Researcher: A tyrosine on a helix stands out in this binding site on the DUF2380 domain-containing protein from Hyphomicrobium. The design is a 69-residue minibinder with three helices.

The target sequence is: MPNIMTSAAMRVRTGWVKHALQIISAFAISVFAAMPAHADPQRIAFLGIQMQNDNEGYEPTSDAERNRMRLVSAAFKKMLADSGKYTFVSVPATEQQKIEAGQAVGVCGGCEFDYGRNLNVERVAWIRVQKISNLILNLNVYIADVPNQRIGFVHSVDLRNNTDESWIRGIHYLVQNYLLPNAQG

The starting binder is: SVLEYLEHILEKGIETMARQRANPDAHGDPGDLEINERQYQEALAIYEKAKATGDEEEAKRQLKEWLKK

The predicted pose of the binder on its target:
């Protein structure tokens, strides 16, 4: 089982404070912030979200939880796209079916890199929800660097409740406080 | 086994509540911590009774009810 909750993955490297300080500097810089950036958005494919339900035999994953996985996935993709740092490449339905039928991304001996190469992207992302109970849930976000065949980002957040609001707050918090501050310096 | 599931739940519940106390404003409802503490005590009671009685079927029933909360 991958160690999604390592202390390194849970470290907060930068917060909103650094972005605010950069904003303080500039009358003319506001105009330059509208100009094209030096770094083009990275081409990225979303390989999906999956539930690891440790108690599936006692309480199967519900339709509500499957819907929450869809909501979290949409929010994740929208936030990354809106940042201007990523451009999502559509995953064809046939490729998505292969991904869903195969070994779980991240524990498949590197299949995520094969998918990334086949989709001609620089990055692939996927999400894993681990559910032990309604009080013990976490979202785990991965971004892999396809050319270098390594995981470039791993971070987890705990969900406090098994509700739509808690799951959405969780992915929003993870993306805003850990992923986007670290994606491009 | 049902005891192994309960042990796993109890271990992770303690770890999770400790992180939530350390980050009260991160991404949750302020009242969730006391709900999680009560739910933890309920799971502990199920576990202790299962250990004492060996009644695996009752423990499974209680665990299923607990997981729905």
């Amino acid at each position: 089982m991958p160690n999604i909750m390592t202390s390194a993955a849970m470290r907060v490297r930068t917060g909103w404070v650094k972005h605010a300080l950069q904003i303080i500097s500039a009358f003319a810089i506001s105009v330059f912030a509208a100009m094209p950036a030096h770094a083009d958005p990275q081409r990225i494919a979303f390989l999906g979200i999956q539930m690891q339900n440790d108690n599936e035999g006692y309480e199967p994953t519900s339709d509500a939880e499957r819907n929450r996985m869809r909501l979290v996935s949409a929010a994740f993709k929208k936030m990354l796209a809106d940042s201007g740092k990523y451009t999502f490449v559509s995953v064809p339905a046939t490729e998505q079916q292969k991904i869903e039928a195969g070994q779980a991304v991240g524990v498949c001996g590197g299949c995520e890199f094969d998918y990334g190469r086949n989709l001609n992207v620089e990055r692939v992302a996927w999400i894993r929800v681990q559910k032990i109970s309604n009080l013990i849930l976490n979202l785990n976000v991965y971004i892999a660097d396809v050319p270098n065949q390594r995981i470039g980002f791993v971070h987890s957040v705990d969900l406090r409740n098994n509700t739509d609001e808690s799951w959405i707050r969780g992915i929003h918090y993870l993306v805003q406080n850990y992923l986007l501050p670290n994606a491009q310096g | 086994s049902v005891l192994e599931y309960l042990e796993h739940i109890l271990e992770k519940g303690i770890e999770t509540m400790a992180r939530q106390r350390a980050n009260p404003d991160a991404h949750g409802d302020p009242g969730d911590l006391e709900i999680n503490e009560r739910q933890y005590q309920e799971a502990l009671a199920i576990y202790e009774k299962a250990k004492a009685t060996g009644d695996e079927e009752e423990a499974k029933r209680q665990l299923k009810e607990w997981l729905k909360k």

Modeller: Every structure and binding effect here is a computed estimate, presumably reasonable, but not a measurement. Each step is compared with the parent sequence, meaning the best design so far.

Researcher: How does the first mutation, R19E in helix 1, change binding?

Modeller: It is predicted to erode binding. Binder R19 forms a salt bridge with target D158, whereas the variant has no reliable bound arrangement. Two facing acids probably repel. R19 stays.

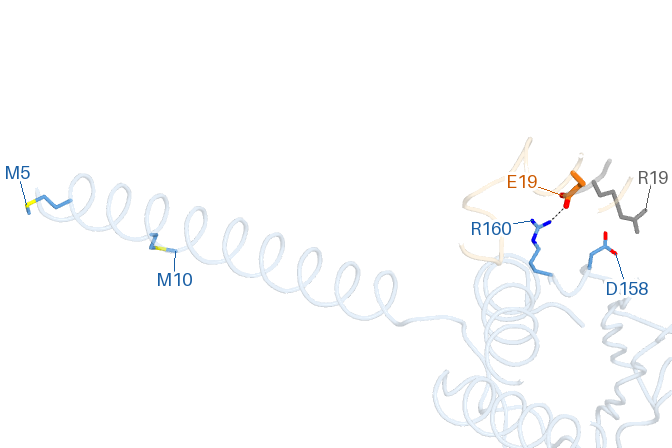
R19E near target D158 and R160, with the old side chain gray, the new one orange and target residues blue. The close-ups each come from a single predicted structure, whose polar contacts are dashed; only those that persist from model to model count as bonds in the text.

Researcher: Is Q20W, next door, likely to make the binder stickier?

Modeller: Yes, it is predicted to be stickier. Both side chains rest against target R160, but a broad ring plausibly suits arginine's flat charged group better. Binder D29 also gains a salt bridge to target R169. W20 joins the parent sequence.

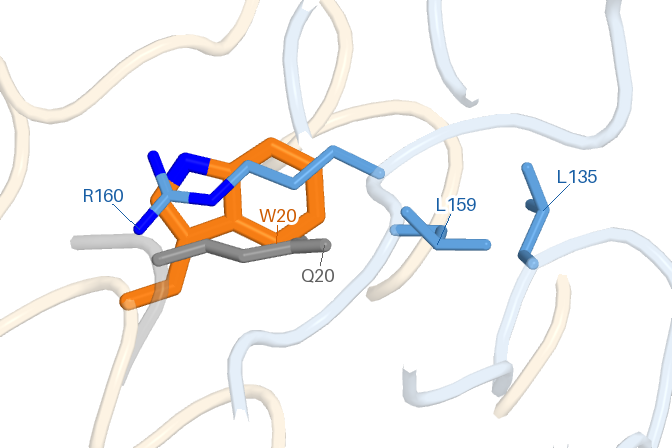
Q20W with target L135, L159 and R160.

Researcher: Does I35K, in helix 2, reduce affinity?

Modeller: No, predicted affinity rises, and K35 is kept. I35 only grazes target L135 and K35 has no consistent partner, so local contacts don't explain the gain. Elsewhere, hydrogen bonds form to target Y58 and E59, while those to D54 and L135 disappear.

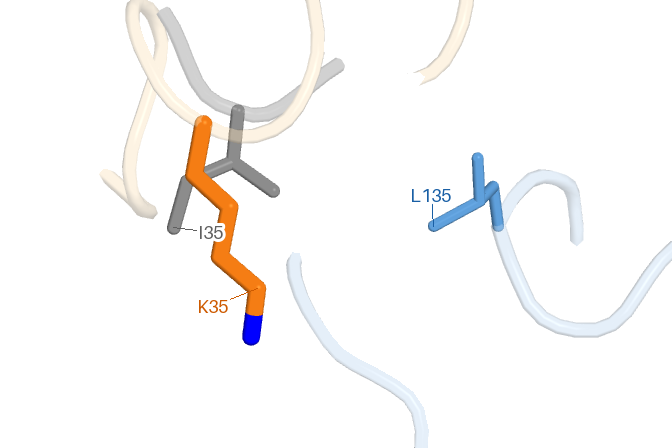
I35K beside target L135.

Researcher: Your verdict on A26L, in the loop after helix 1: tighter, looser or the same?

Modeller: Looser, as modelled. Either residue touches target Y173, but binder H27 loses target V157, and binder D29 loses contacts with target R160 and S166. The extra bulk may displace the loop. A26 stays.

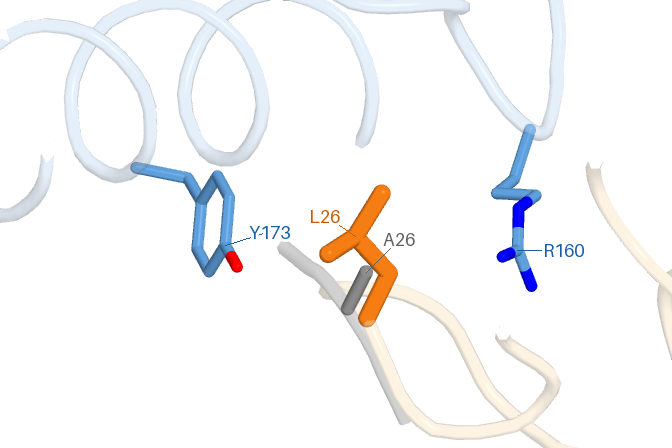
A26L with target R160 and Y173.

Researcher: True or false: H8Y, in helix 1, binds about as well as the parent sequence?

Modeller: False, it is predicted to bind worse. Tyrosine still lies against target D54 and I132, but trades histidine's hydrogen bond to target N55 for bonds to D54 and Q130. Binder Y40 also leaves target L135 and I136, which may outweigh the new bonds. H8 remains.

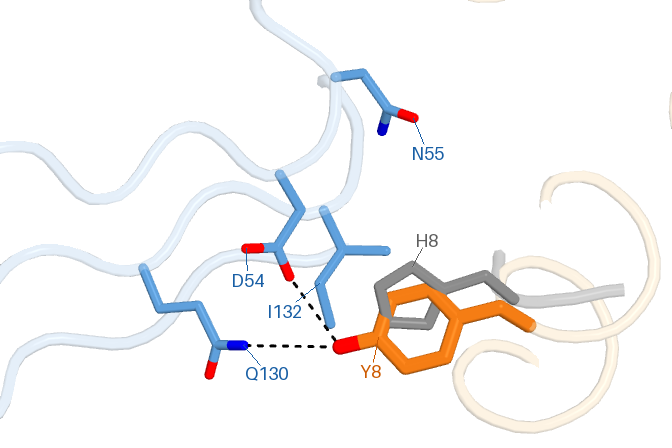
H8Y among target D54, N55, Q130 and I132.

Researcher: How do the loop mutations A26K and D29Y together change binding?

Modeller: They sharply erode predicted binding. In the parent sequence, A26 touches target Y173, while D29 lies against target R160 and R169 and hydrogen-bonds to S166. The variant finds no dependable placement. Adding a positive charge and removing a negative one near two arginines may be unfavorable, but neither mutation can be blamed alone. Both are dropped.

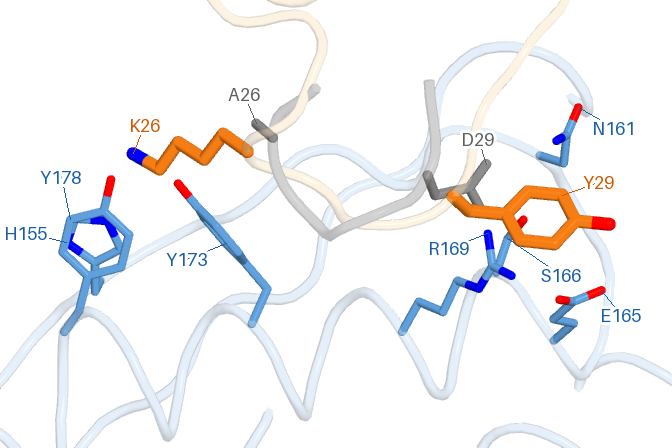
A26K and D29Y laid onto the parent sequence's pose, with target S166, R169 and Y173.

Researcher: Is H8W, back in helix 1, likely to make the binder stickier?

Modeller: No, it is expected to be less sticky. Tryptophan keeps the contact with target I132 but gives up D54 and N55. The smaller, polar histidine seems to fit here better than either larger side chain, and it stays.

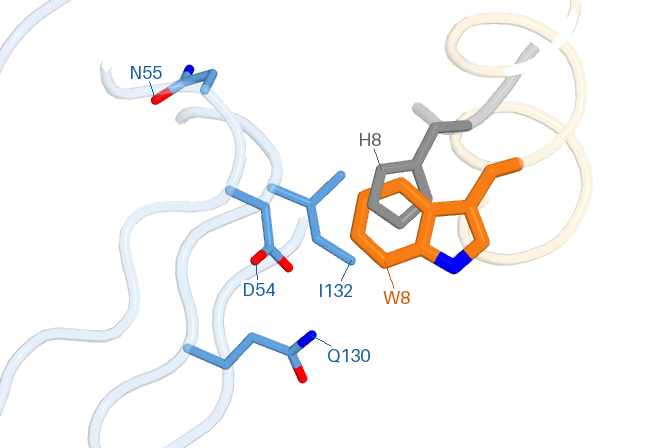
H8W among target D54, N55, Q130 and I132.

Researcher: Does G13M, also in helix 1, reduce affinity?

Modeller: Yes, computed affinity falls steeply. Glycine hardly reaches target I136, whereas methionine presses against it, but the start of helix 1 loses hydrogen bonds to target Y58 and E59. A long side chain may act as a wedge where the helix needs to sit close. G13 stays.

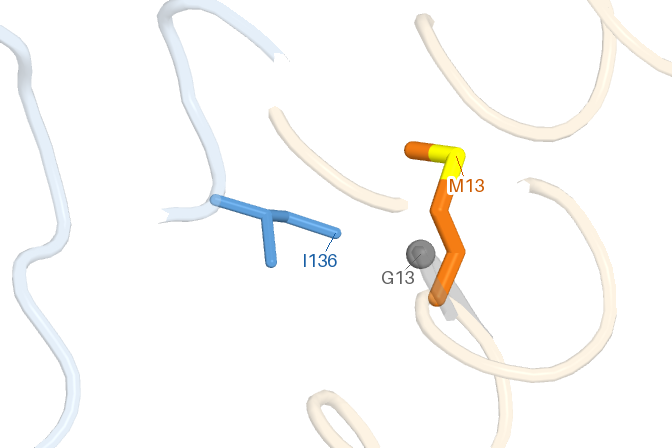
G13M beside target I136.

Researcher: Your verdict on H27L in the loop, paired with Y40W in helix 2?

Modeller: Much looser, as predicted. Binder H27 contacts target V157, R160 and Y173 and hydrogen-bonds to the D158 backbone. Leucine, whose side chain cannot form hydrogen bonds, keeps only Y173. Binder Y40 touches target L135 and I136, while tryptophan keeps only I136. Either loss could matter, and neither mutation is kept.

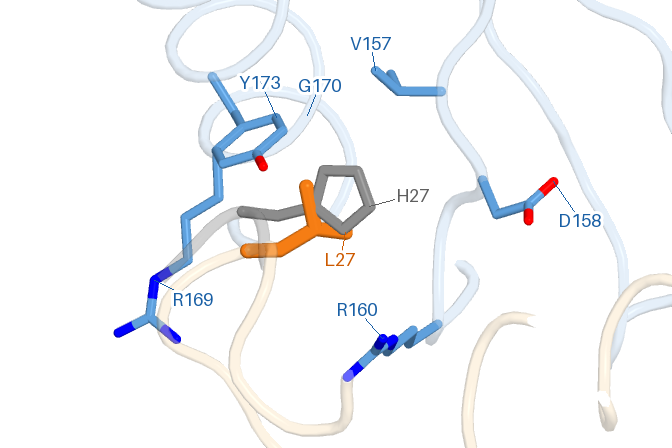
H27L with target V157, D158, R160 and Y173.

Researcher: True or false: N36L, in helix 2, binds about as well as the parent sequence?

Modeller: False, it is predicted to bind far better. Asparagine only brushes target L135 and R160, while leucine settles against I136. A nonpolar side chain plausibly suits this greasy stretch of target loop. Binder H8 and W20 also gain hydrogen bonds to target D54 and D158 respectively, although bonds to Y58 and E59 go. L36 enters the parent sequence.

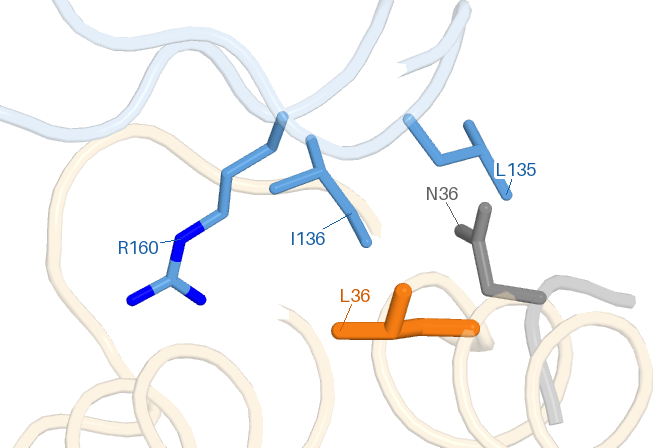
N36L with target L135, I136 and R160.

Researcher: How does I9V, in helix 1, change binding?

Modeller: It weakens modelled binding. Isoleucine rests on target I132, while valine, one carbon smaller, scarcely reaches I132 or I136. That carbon probably helps close the gap between the two nonpolar surfaces. I9 remains.

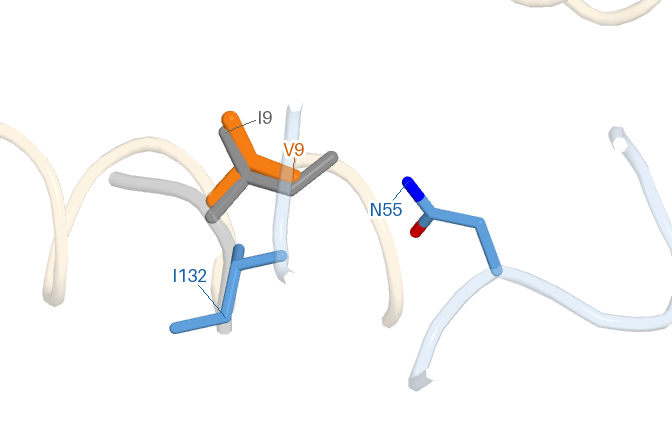
I9V near target N55 and I132.

Researcher: Is V2Y, at the start of helix 1, likely to make the binder stickier?

Modeller: No, it is predicted to be far less sticky. Valine skims target Y58, and tyrosine finds no lasting contact. Binder Y5 also loses target Y58, and binder W20 loses its hydrogen bond to target D158. The ring may shift the helix, since the local change alone hardly explains so large a drop. V2 stays.

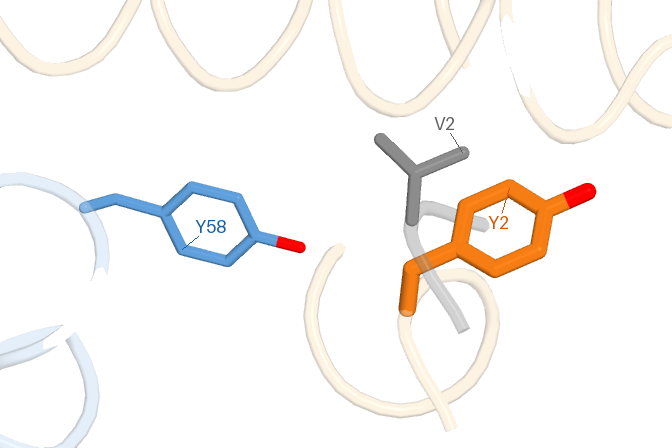
V2Y near target Y58.

Researcher: Do K35W and L36M, together in helix 2, reduce affinity?

Modeller: Yes, predicted affinity drops greatly. In the current parent sequence, K35 lies along target L135, which tryptophan only grazes. Methionine contacts L135 in place of leucine's partner, I136. Losing I136 may contribute, but the two effects cannot be separated. K35 and L36 remain.

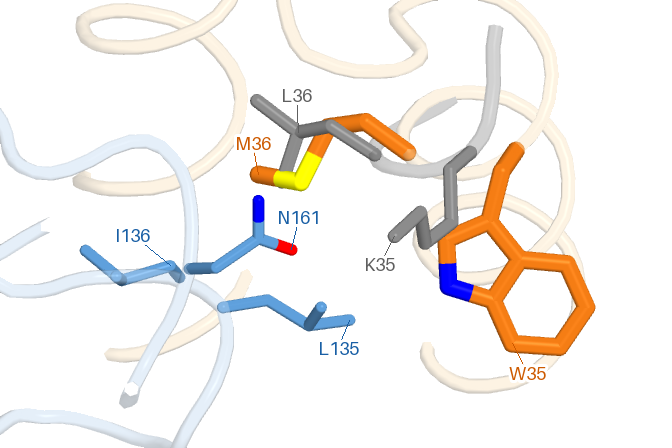
K35W and L36M with target L135, I136 and N161.

Researcher: Your verdict on L36K alone?

Modeller: Far looser, as computed. Lysine touches target L135 and hydrogen-bonds to the R160 backbone, but leucine's contact with I136 is gone, and binder I9 loses target I132. A charged, flexible chain seems a poor substitute for leucine on this nonpolar patch. L36 stays.

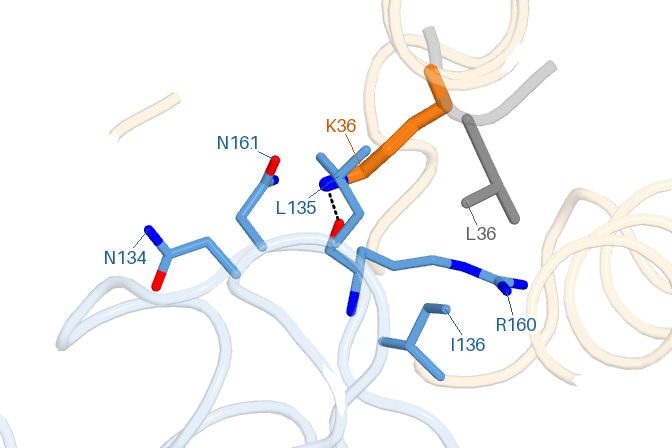
L36K with target L135, I136 and R160.

Researcher: True or false: Y5A in helix 1, with H27Y in the loop, binds about as well as the parent sequence?

Modeller: False, the variant is predicted to bind better. Alanine gives up most of Y5's contact with target N55 and Y58. Y27 preserves histidine's contact with target Y173 and its hydrogen bonds to D158 and R169, and adds packing against D158 and G170. Binder D32 also gains a salt bridge to target R160. The larger ring may fill this spot better, though neither mutation can take the credit alone. Both are kept.

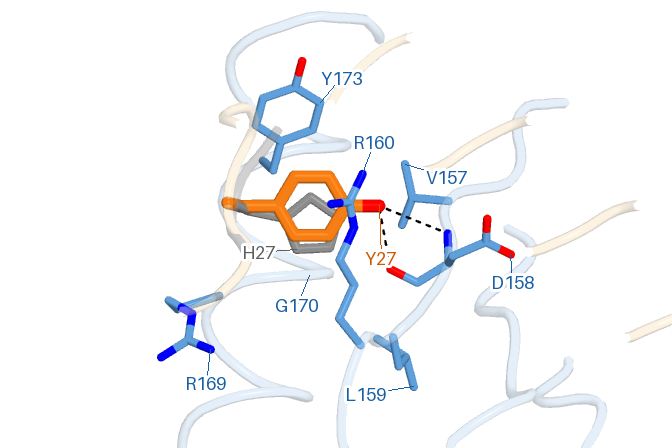
H27Y with target D158, R169, G170 and Y173.

Researcher: Which design ranks highest overall?

Modeller: The one carrying Y5A, Q20W, H27Y, I35K and N36L. It is predicted to bind far better than the start, and its interface is modelled with confidence.

Its sequence is: SVLEALEHILEKGIETMARWRANPDAYGDPGDLEKLERQYQEALAIYEKAKATGDEEEAKRQLKEWLKK

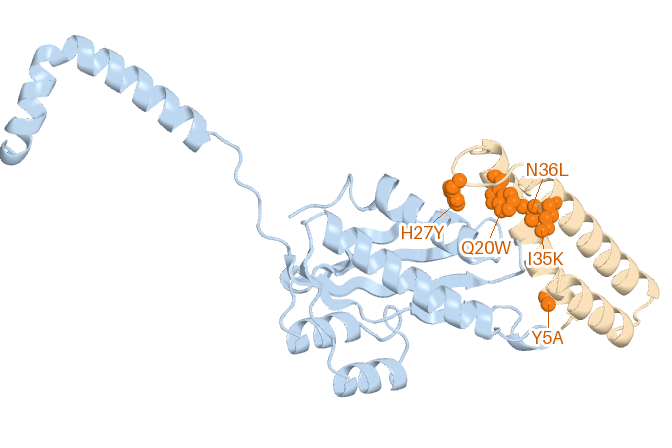
The final complex, with the target pale blue, the binder pale orange and side chains that differ from the start as orange spheres.

Researcher: What does this target want from a binder?

Modeller: The predictions favor branched nonpolar side chains against the target's hydrophobic loop, with binder I9 on I132 and binder L36 on L135 and I136. Around target D158, R160 and R169, they favor rings that can hydrogen-bond, binder W20 and Y27, alongside the complementary charges of binder R19, D29 and D32. Binder H8 supplies a compact polar ring beside target D54, lysine is preferred to isoleucine at position 35, and helix 3 covers target Y58 with K60, L63, K64 and L67.

They disfavor an acid at binder position 19, added bulk at 2, 8, 13 or 26, a shorter chain at 9, and a polar or charged residue at 36.